Fitting a minibinder to a MIP18 family-like domain

How can a small helical protein grip a surface that is largely greasy, yet interrupted by polar groups? This site, on a MIP18 family-like domain-containing protein from Nitrososphaerota, mixes aromatic and aliphatic side chains with glutamines, charges and loop backbone. A binder must cover the nonpolar parts without stranding polar atoms away from water.

Target sequence: MLYIGSMRGAGMGDDARQMRVKIFDELSKIVDPEINTTITELELIDEVDIAGSDVKVDLHLTSPFCPAVFGFKICQDIHDNLLKIDGIDDVKVNVSNHFMAEQINNQVNSSPNPKKAGGQQGGQAGDPAAGQAGGPAPPPSGGPA

Starting binder, 68 residues: SREFIEIMLNFFLEMAERGEMTDEMALSLIRMARKYLTDESDPEIRRMRRKFRRIMRLYRKMKRLKAQ

The two are predicted to dock like this:
């Protein structure tokens, strides 16, 4: 389900509703590089939260063990493509359902943001725990020594 | 991106050293290497392939030790 559930009527963000439409249009162009299917067709997007000019996207990966570079590519594409939209100043991504989710989130959310002058390059999580898939879940090993 | 591939290789190396690398993680790493670590003319790729091989040796060693 696309999260374009903004209220009709005055006041609730005609700008936010229009922004949400632009965001989902951009998301629909992003493909999973392993299977060449769009992330919207795969239903990977769980939430899009818009707060002024700041956007947070929650998504999941279809397998907790898919190659992490594919998950990273998807998340980096989300971050970079949404930042190109006029009116968006910052994008945070929160991926879940992957054993390296924490590493993906940290790397994407610390990536350069050309719309932020000076003080926020690479370190845009004022509260990084809030973005939070609950950390990485290293898979259990066959055991210690 | 190559920066993330390095982060991933270091994560897998740590898991392999601790004996915590599963078969699913090993398959994940192999699929990545087949797609992204192919250009052997690039010295950075060659270095990453050496690390990939070290991870796989550790994984196989630990797997053998657990099987007795």

All structures and binding outcomes here come from computation, and none is measured. The binder faces the target with its first two helices. Every swap is in the binder, and each variant is made from and compared with the reference, the best design so far, initially the starting binder.

What does F11L/F12I do to binding?

Prediction: Binding is reduced. In the reference, both phenylalanines of the binder's first helix touch target Phe99, and Phe11 also reaches target Met100 and Gln103. The variant has no reliable placement. Smaller aliphatic side chains may cover this patch less fully than rings.

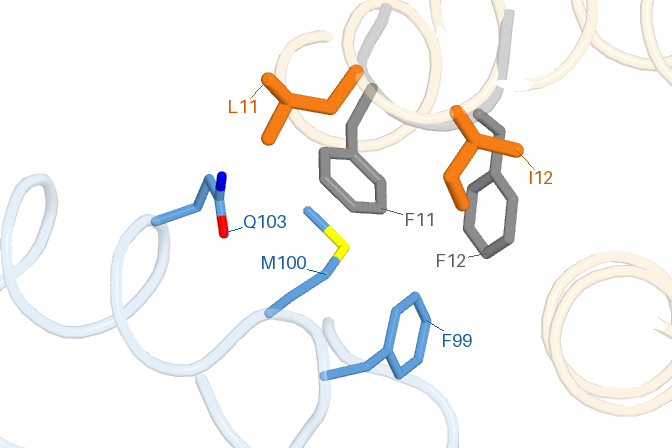
F11L/F12I near target Phe99, Met100 and Gln103, with old side chains gray, new ones orange and target residues blue. Throughout, dashed lines are the polar contacts of just the one model drawn; some don't hold up in repeat predictions, and the text doesn't count them.

How does F4W/K35Q/Y36F fare?

Prediction: It binds worse, and its position is uncertain. Binder Phe4 normally nestles among target Ala68, Val69, Phe72, Ile104 and Gln107, while the second helix's Lys35 and Tyr36 lie against target Phe70. Tryptophan may be too bulky, though the other swaps could contribute.

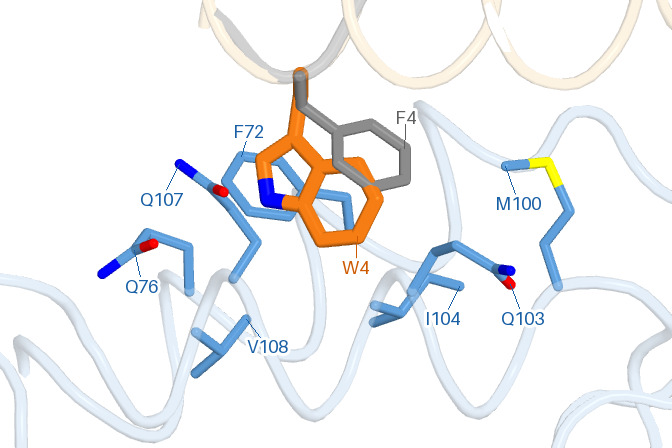
F4W with target Phe72, Ile104 and Gln107.

What follows from M21Y/R31N/M32L?

Prediction: The result is a loss, with no dependable pose. Binder Arg31 forms a salt bridge to target Glu34 that short, neutral asparagine cannot reproduce. Binder Met32's fit against target Val69 may also suffer, whereas loop residue Met21 has no lasting contact to lose.

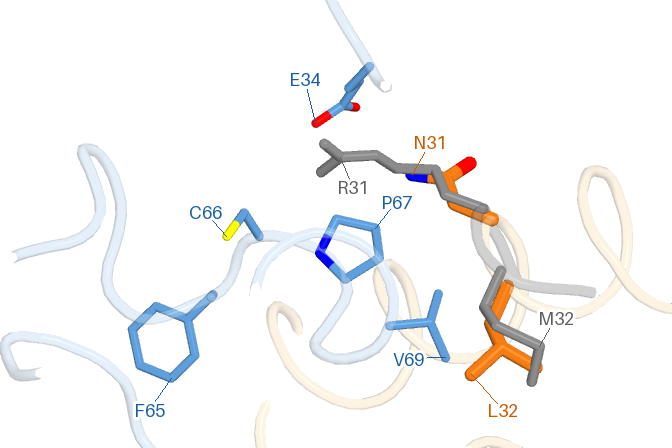
R31N and M32L near target Glu34, Pro67 and Val69.

Where does I5N/M21F/K66R stand?

Prediction: Binding is essentially unchanged. Binder position 5 only grazes target Val69 before and after, and positions 21 and 66 make no steady contact. Binder Met25 loses its packing against target Phe65, apparently at little cost. The reference stays.

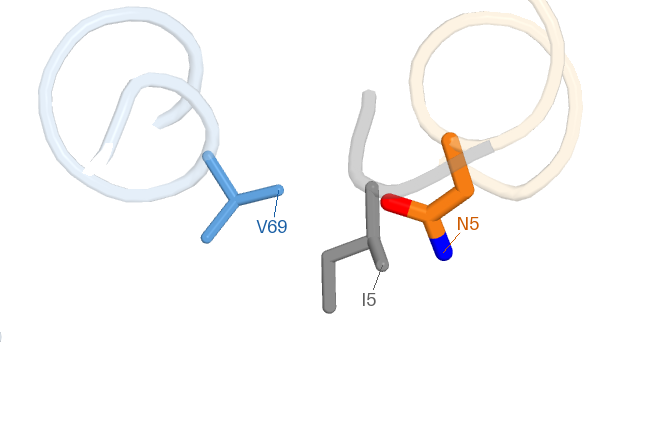
I5N beside target Val69.

How does F4T/E20L/S28A compare?

Prediction: A weaker binder is expected, without a settled pose. Threonine probably underfills the space around binder Phe4, and alanine lacks the hydroxyl with which binder Ser28 can hydrogen-bond to the backbone of target Phe65. Binder Glu20 sits in a loop outside the interface.

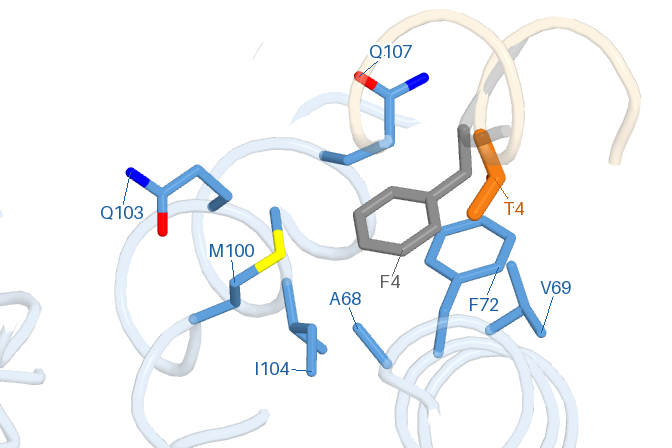
F4T among target Ala68, Val69, Phe72 and Ile104.

What happens with M8K/R31K/K35F?

Prediction: Binding is greatly reduced, and no clear pose emerges. Binder Met8 rests on target Ala68 and Met100, where lysine would introduce a probably unwelcome positive charge. The other swaps alter the side chains facing target Glu34 and Phe70, so the blame cannot be divided.

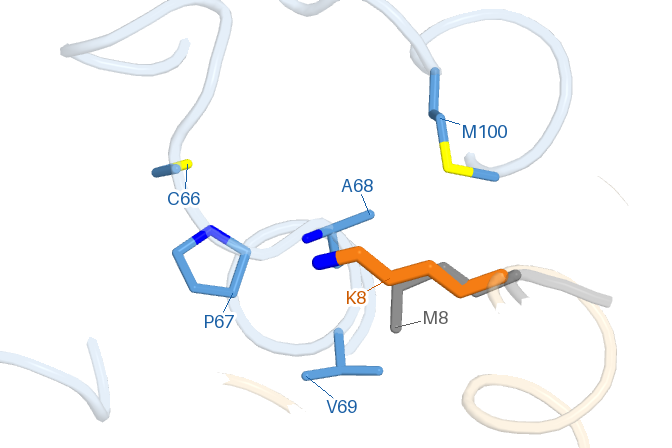
M8K near target Ala68, Val69 and Met100.

What is the effect of I5K/F12K/M32I?

Prediction: The loss is large. Lysine replaces the binder ring that meets target Phe99, and the other swaps change side chains beside target Val69. Charge on these greasy surfaces is a plausible cause, but the variant cannot be placed well enough to check.

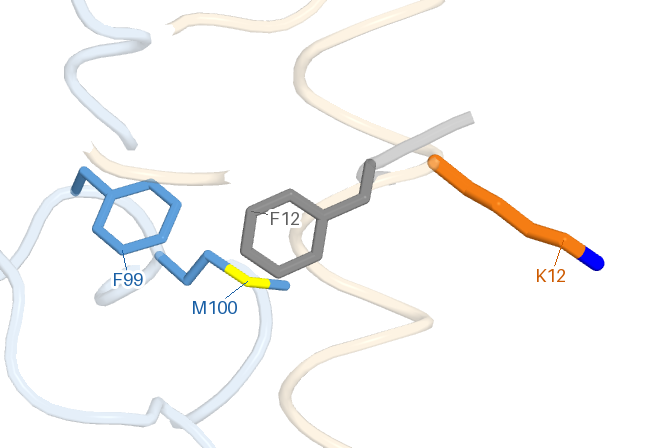
F12K with target Phe99 and Met100.

How does M15D/M25L/S28N turn out?

Prediction: It binds far worse, with no trustworthy placement. Binder Met25 spans target Phe65 and Phe99, which branched leucine may do poorly, and asparagine may be too long to copy binder Ser28's hydrogen bond. Binder Met15 has no steady target contact, though a charge there could disturb the fold.

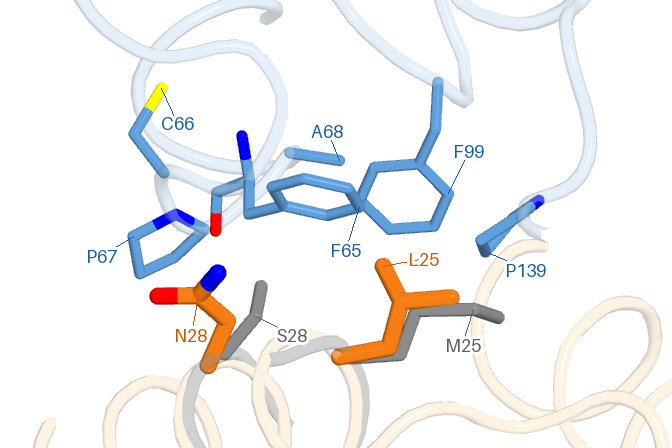
S28N and M25L near target Phe65, Pro67 and Phe99.

What does E24Y/M25Y bring?

Prediction: Binding is reduced. Both original residues, early in the binder's second helix, lean on target Phe65. Tyrosines could in principle stack there, but the pose becomes uncertain, perhaps because adjacent rigid rings crowd the spot.

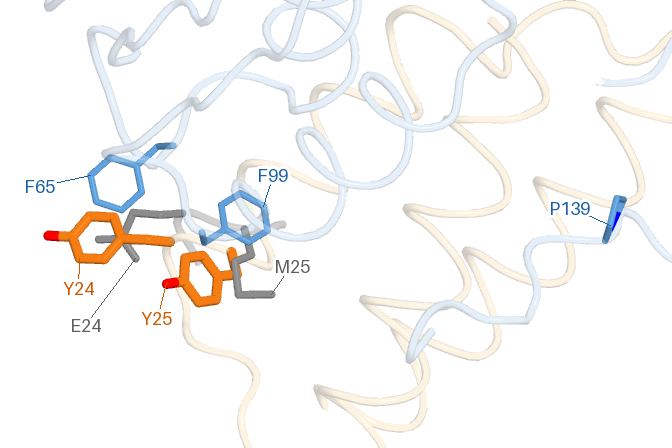
M25Y and E24Y beside target Phe65 and Phe99.

How does I7T/E24Q measure up?

Prediction: It is expected to be a weaker binder. Binder Ile7 lies against target Gln103 and Gln107, and threonine offers them less surface. Glutamine keeps the shape of binder Glu24 but removes its charge. With no firm pose, either swap could be responsible.

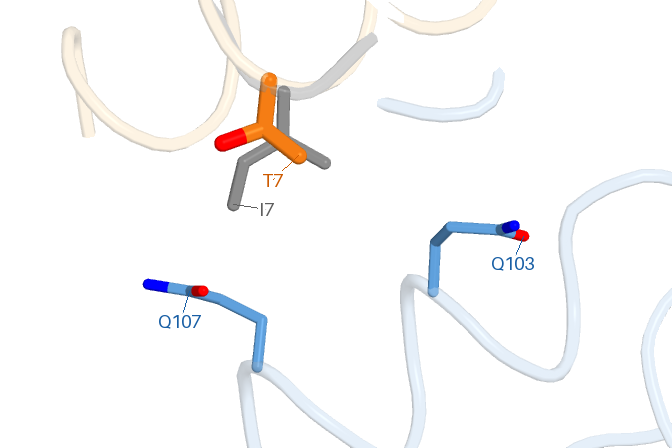
I7T with target Gln103 and Gln107.

What comes of S1K/R31V?

Prediction: This is a loss, and the placement is doubtful. Binder Ser1 touches target Phe72 from the chain's tip. Valine cannot replace binder Arg31's salt bridge to target Glu34, which seems the likelier cause, although it is not tested alone.

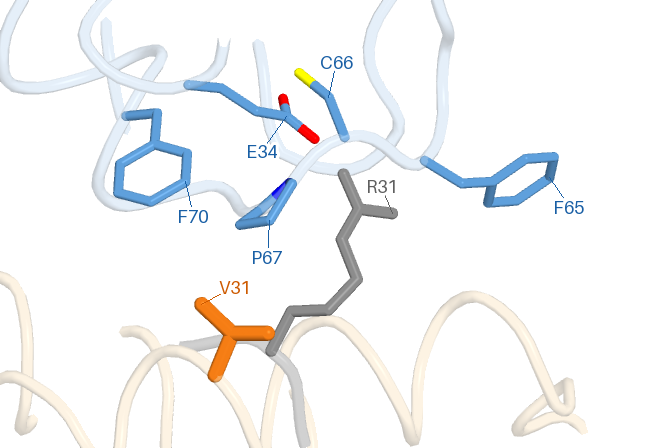
R31V near target Glu34, Pro67 and Phe70.

What does R18N/E20K do?

Prediction: Binding stays about level. These binder positions, at the end of the first helix and in the following loop, make no steady target contact in either form. Binder Ile5 settles against target Val69 without evident benefit, and the reference is kept.

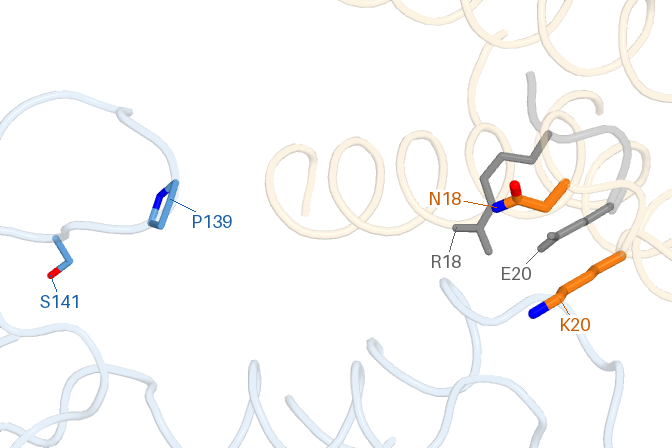
E20K and R18N with target Pro139 and Ser141.

How does I7L/E24S fare?

Prediction: Binding is sharply reduced, with no credible pose. Leucine moves the branch point of the side chain facing target Gln103 and Gln107, and serine shortens the one touching target Phe65. These modest contacts do not explain so large a drop.

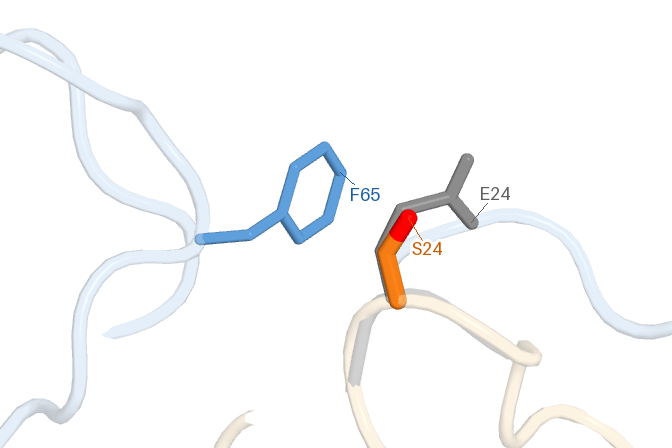
E24S beside target Phe65.

What is the outcome of M8K/E20Y/S28A?

Prediction: The variant binds worse and cannot be placed with confidence. It again brings lysine toward target Ala68 and Met100 and removes binder Ser28's hydroxyl. Both swaps appear in earlier losses, but always in company, so their separate costs remain unknown.

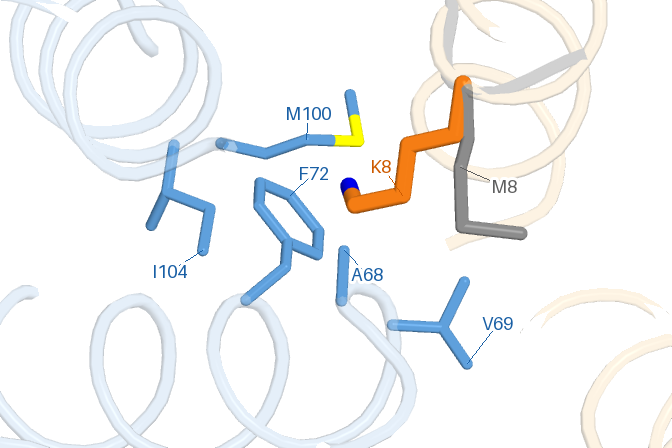
M8K near target Ala68, Met100 and Ile104.

Where does F4V/M8F/E20L land?

Prediction: Binding is reduced. Binder Phe4 and Met8, a helical turn apart, both touch target Ala68, and the swaps shrink the first while enlarging the second. The uncertain pose suggests that moving a ring along the helix does not preserve the fit.

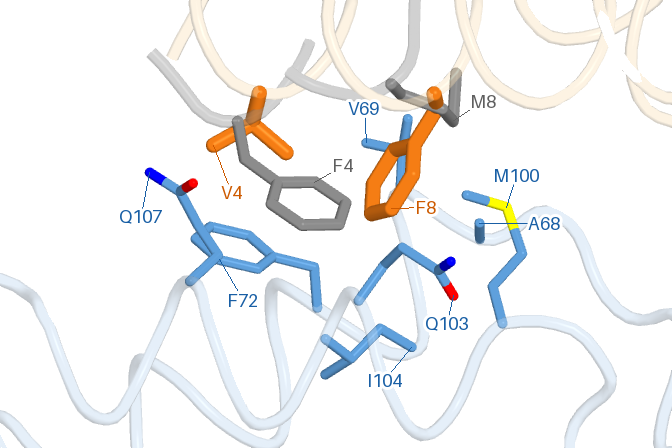
F4V/M8F among target Ala68, Phe72, Met100 and Ile104.

What happens with E3D/M8E/K35Y?

Prediction: Binding is greatly improved, and this variant becomes the reference. Binder Glu8 keeps methionine's contacts with target Ala68 and Met100 and adds hydrogen bonds to the backbone of target Ala68 and Val69. These residues begin a helix, where free backbone NH groups welcome a carboxylate. Such helix capping would also fit the losses with lysine and phenylalanine here.

Binder Tyr35 takes over lysine's contact with target Phe70, now with a ring, while position 3 still only brushes target Gln107. Elsewhere, binder Ile5 gains contact with target Val69, binder Met32 loses it, and binder Ser28 reaches target Phe99. Capping is an attractive explanation, but no swap is isolated.

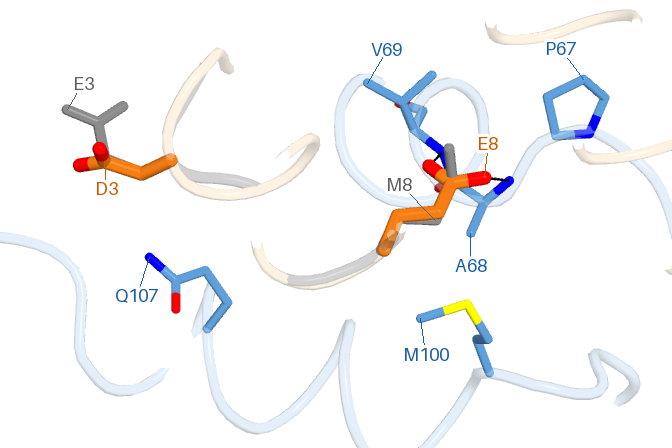
M8E and E3D with target Ala68, Val69, Met100 and Gln107.

How does F11V/S28I compare?

Prediction: It binds far worse, without a convincing pose. Valine has little of binder Phe11's reach toward target Phe99, Met100 and Gln103. Isoleucine puts a bulky nonpolar group where binder Ser28 now hydrogen-bonds to the backbone of target Phe65 and Cys66. Either could spoil the fit.

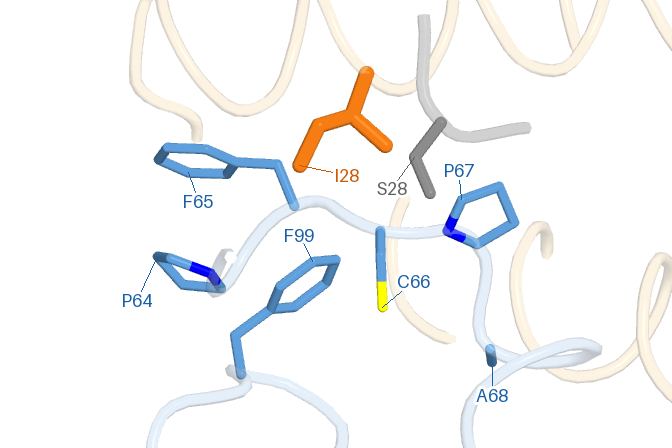
S28I near target Phe65, Cys66 and Phe99.

What follows from E8D/E17K?

Prediction: This is a gain, and the variant takes over as the reference. Binder Asp8 keeps the backbone hydrogen bonds to target Ala68 and Val69, and packs against target Pro67 in place of Met100. Position 17 has no steady contact either way, so the shorter acid drawing the helix closer is a reasonable but unproven explanation.

The pose shifts. Binder Ile7 trades target Gln107 for Met100, binder Phe11 leaves target Met100 and Gln103 and gains Phe65, and binder Phe12 meets target Pro67.

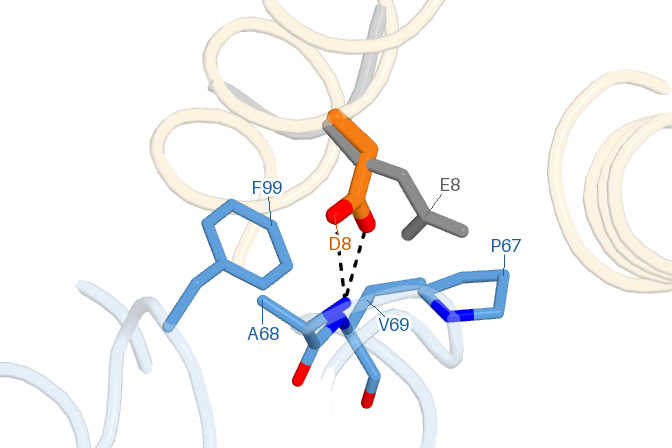
E8D with target Pro67, Ala68 and Val69.

What is the effect of D8Y/M25V/M32L?

Prediction: A much weaker binder is expected, with no reliable pose. Tyrosine replaces the compact carboxylate at the target's helix start with a large neutral ring. Leucine may also upset binder Met32's current fit against target Pro67, Val69 and Phe70. Binder Met25 now barely reaches target Phe65 and probably matters less.

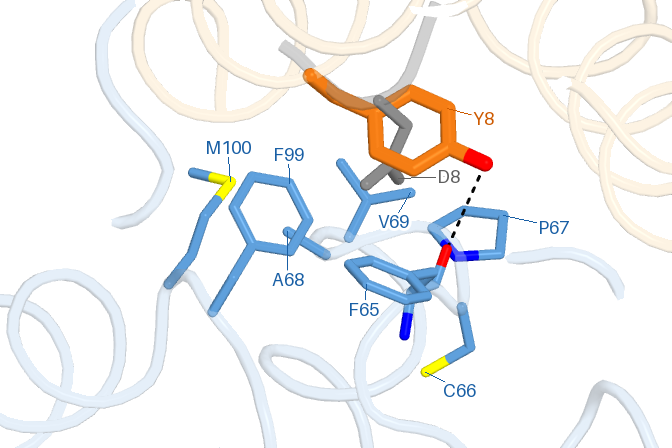
D8Y near target Pro67, Ala68 and Val69.

The best design overall is the E8D/E17K variant, which differs from the start by E3D/M8D/E17K/K35Y. It is predicted to bind far better than the starting binder, and its interface is modelled with confidence.

Final binder: SRDFIEIDLNFFLEMAKRGEMTDEMALSLIRMARYYLTDESDPEIRRMRRKFRRIMRLYRKMKRLKAQ

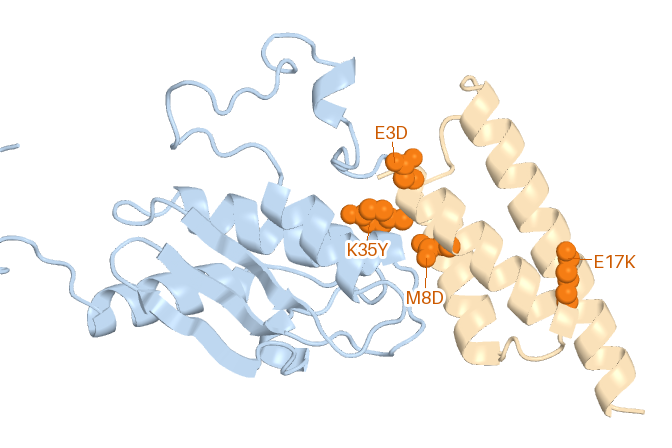
The final complex, with the target pale blue, the binder pale orange and side chains that differ from the start as orange spheres.

What does this target want from a binder? Because every variant combines swaps, each preference is an inference. The predictions favor an acid at binder position 8, preferably aspartate, hydrogen-bonding to the backbone of target Ala68 and Val69. Around it they favor nonpolar cover: binder Phe4 among target Ala68, Val69, Phe72 and Ile104, binder Ile7 on target Met100, binder Phe11 on target Phe65 and Phe99, and binder Phe12 on target Pro67.

On the second helix, they favor a small polar Ser28 and a long cationic Arg31, which end up forming a hydrogen bond and a salt bridge, respectively, with target Glu34. Flexible binder Met32 and aromatic Tyr35 and Tyr36 gather around target Phe70, with Tyr35 also reaching target Pro33 and Lys73.

The predictions argue against lysine or a ring at binder position 8, resizing Phe4, shrinking Phe11 or Phe12, branching position 32, and replacing Ser28 or Arg31. Swaps outside the interface, such as R18N/E20K, leave predicted binding about where it is.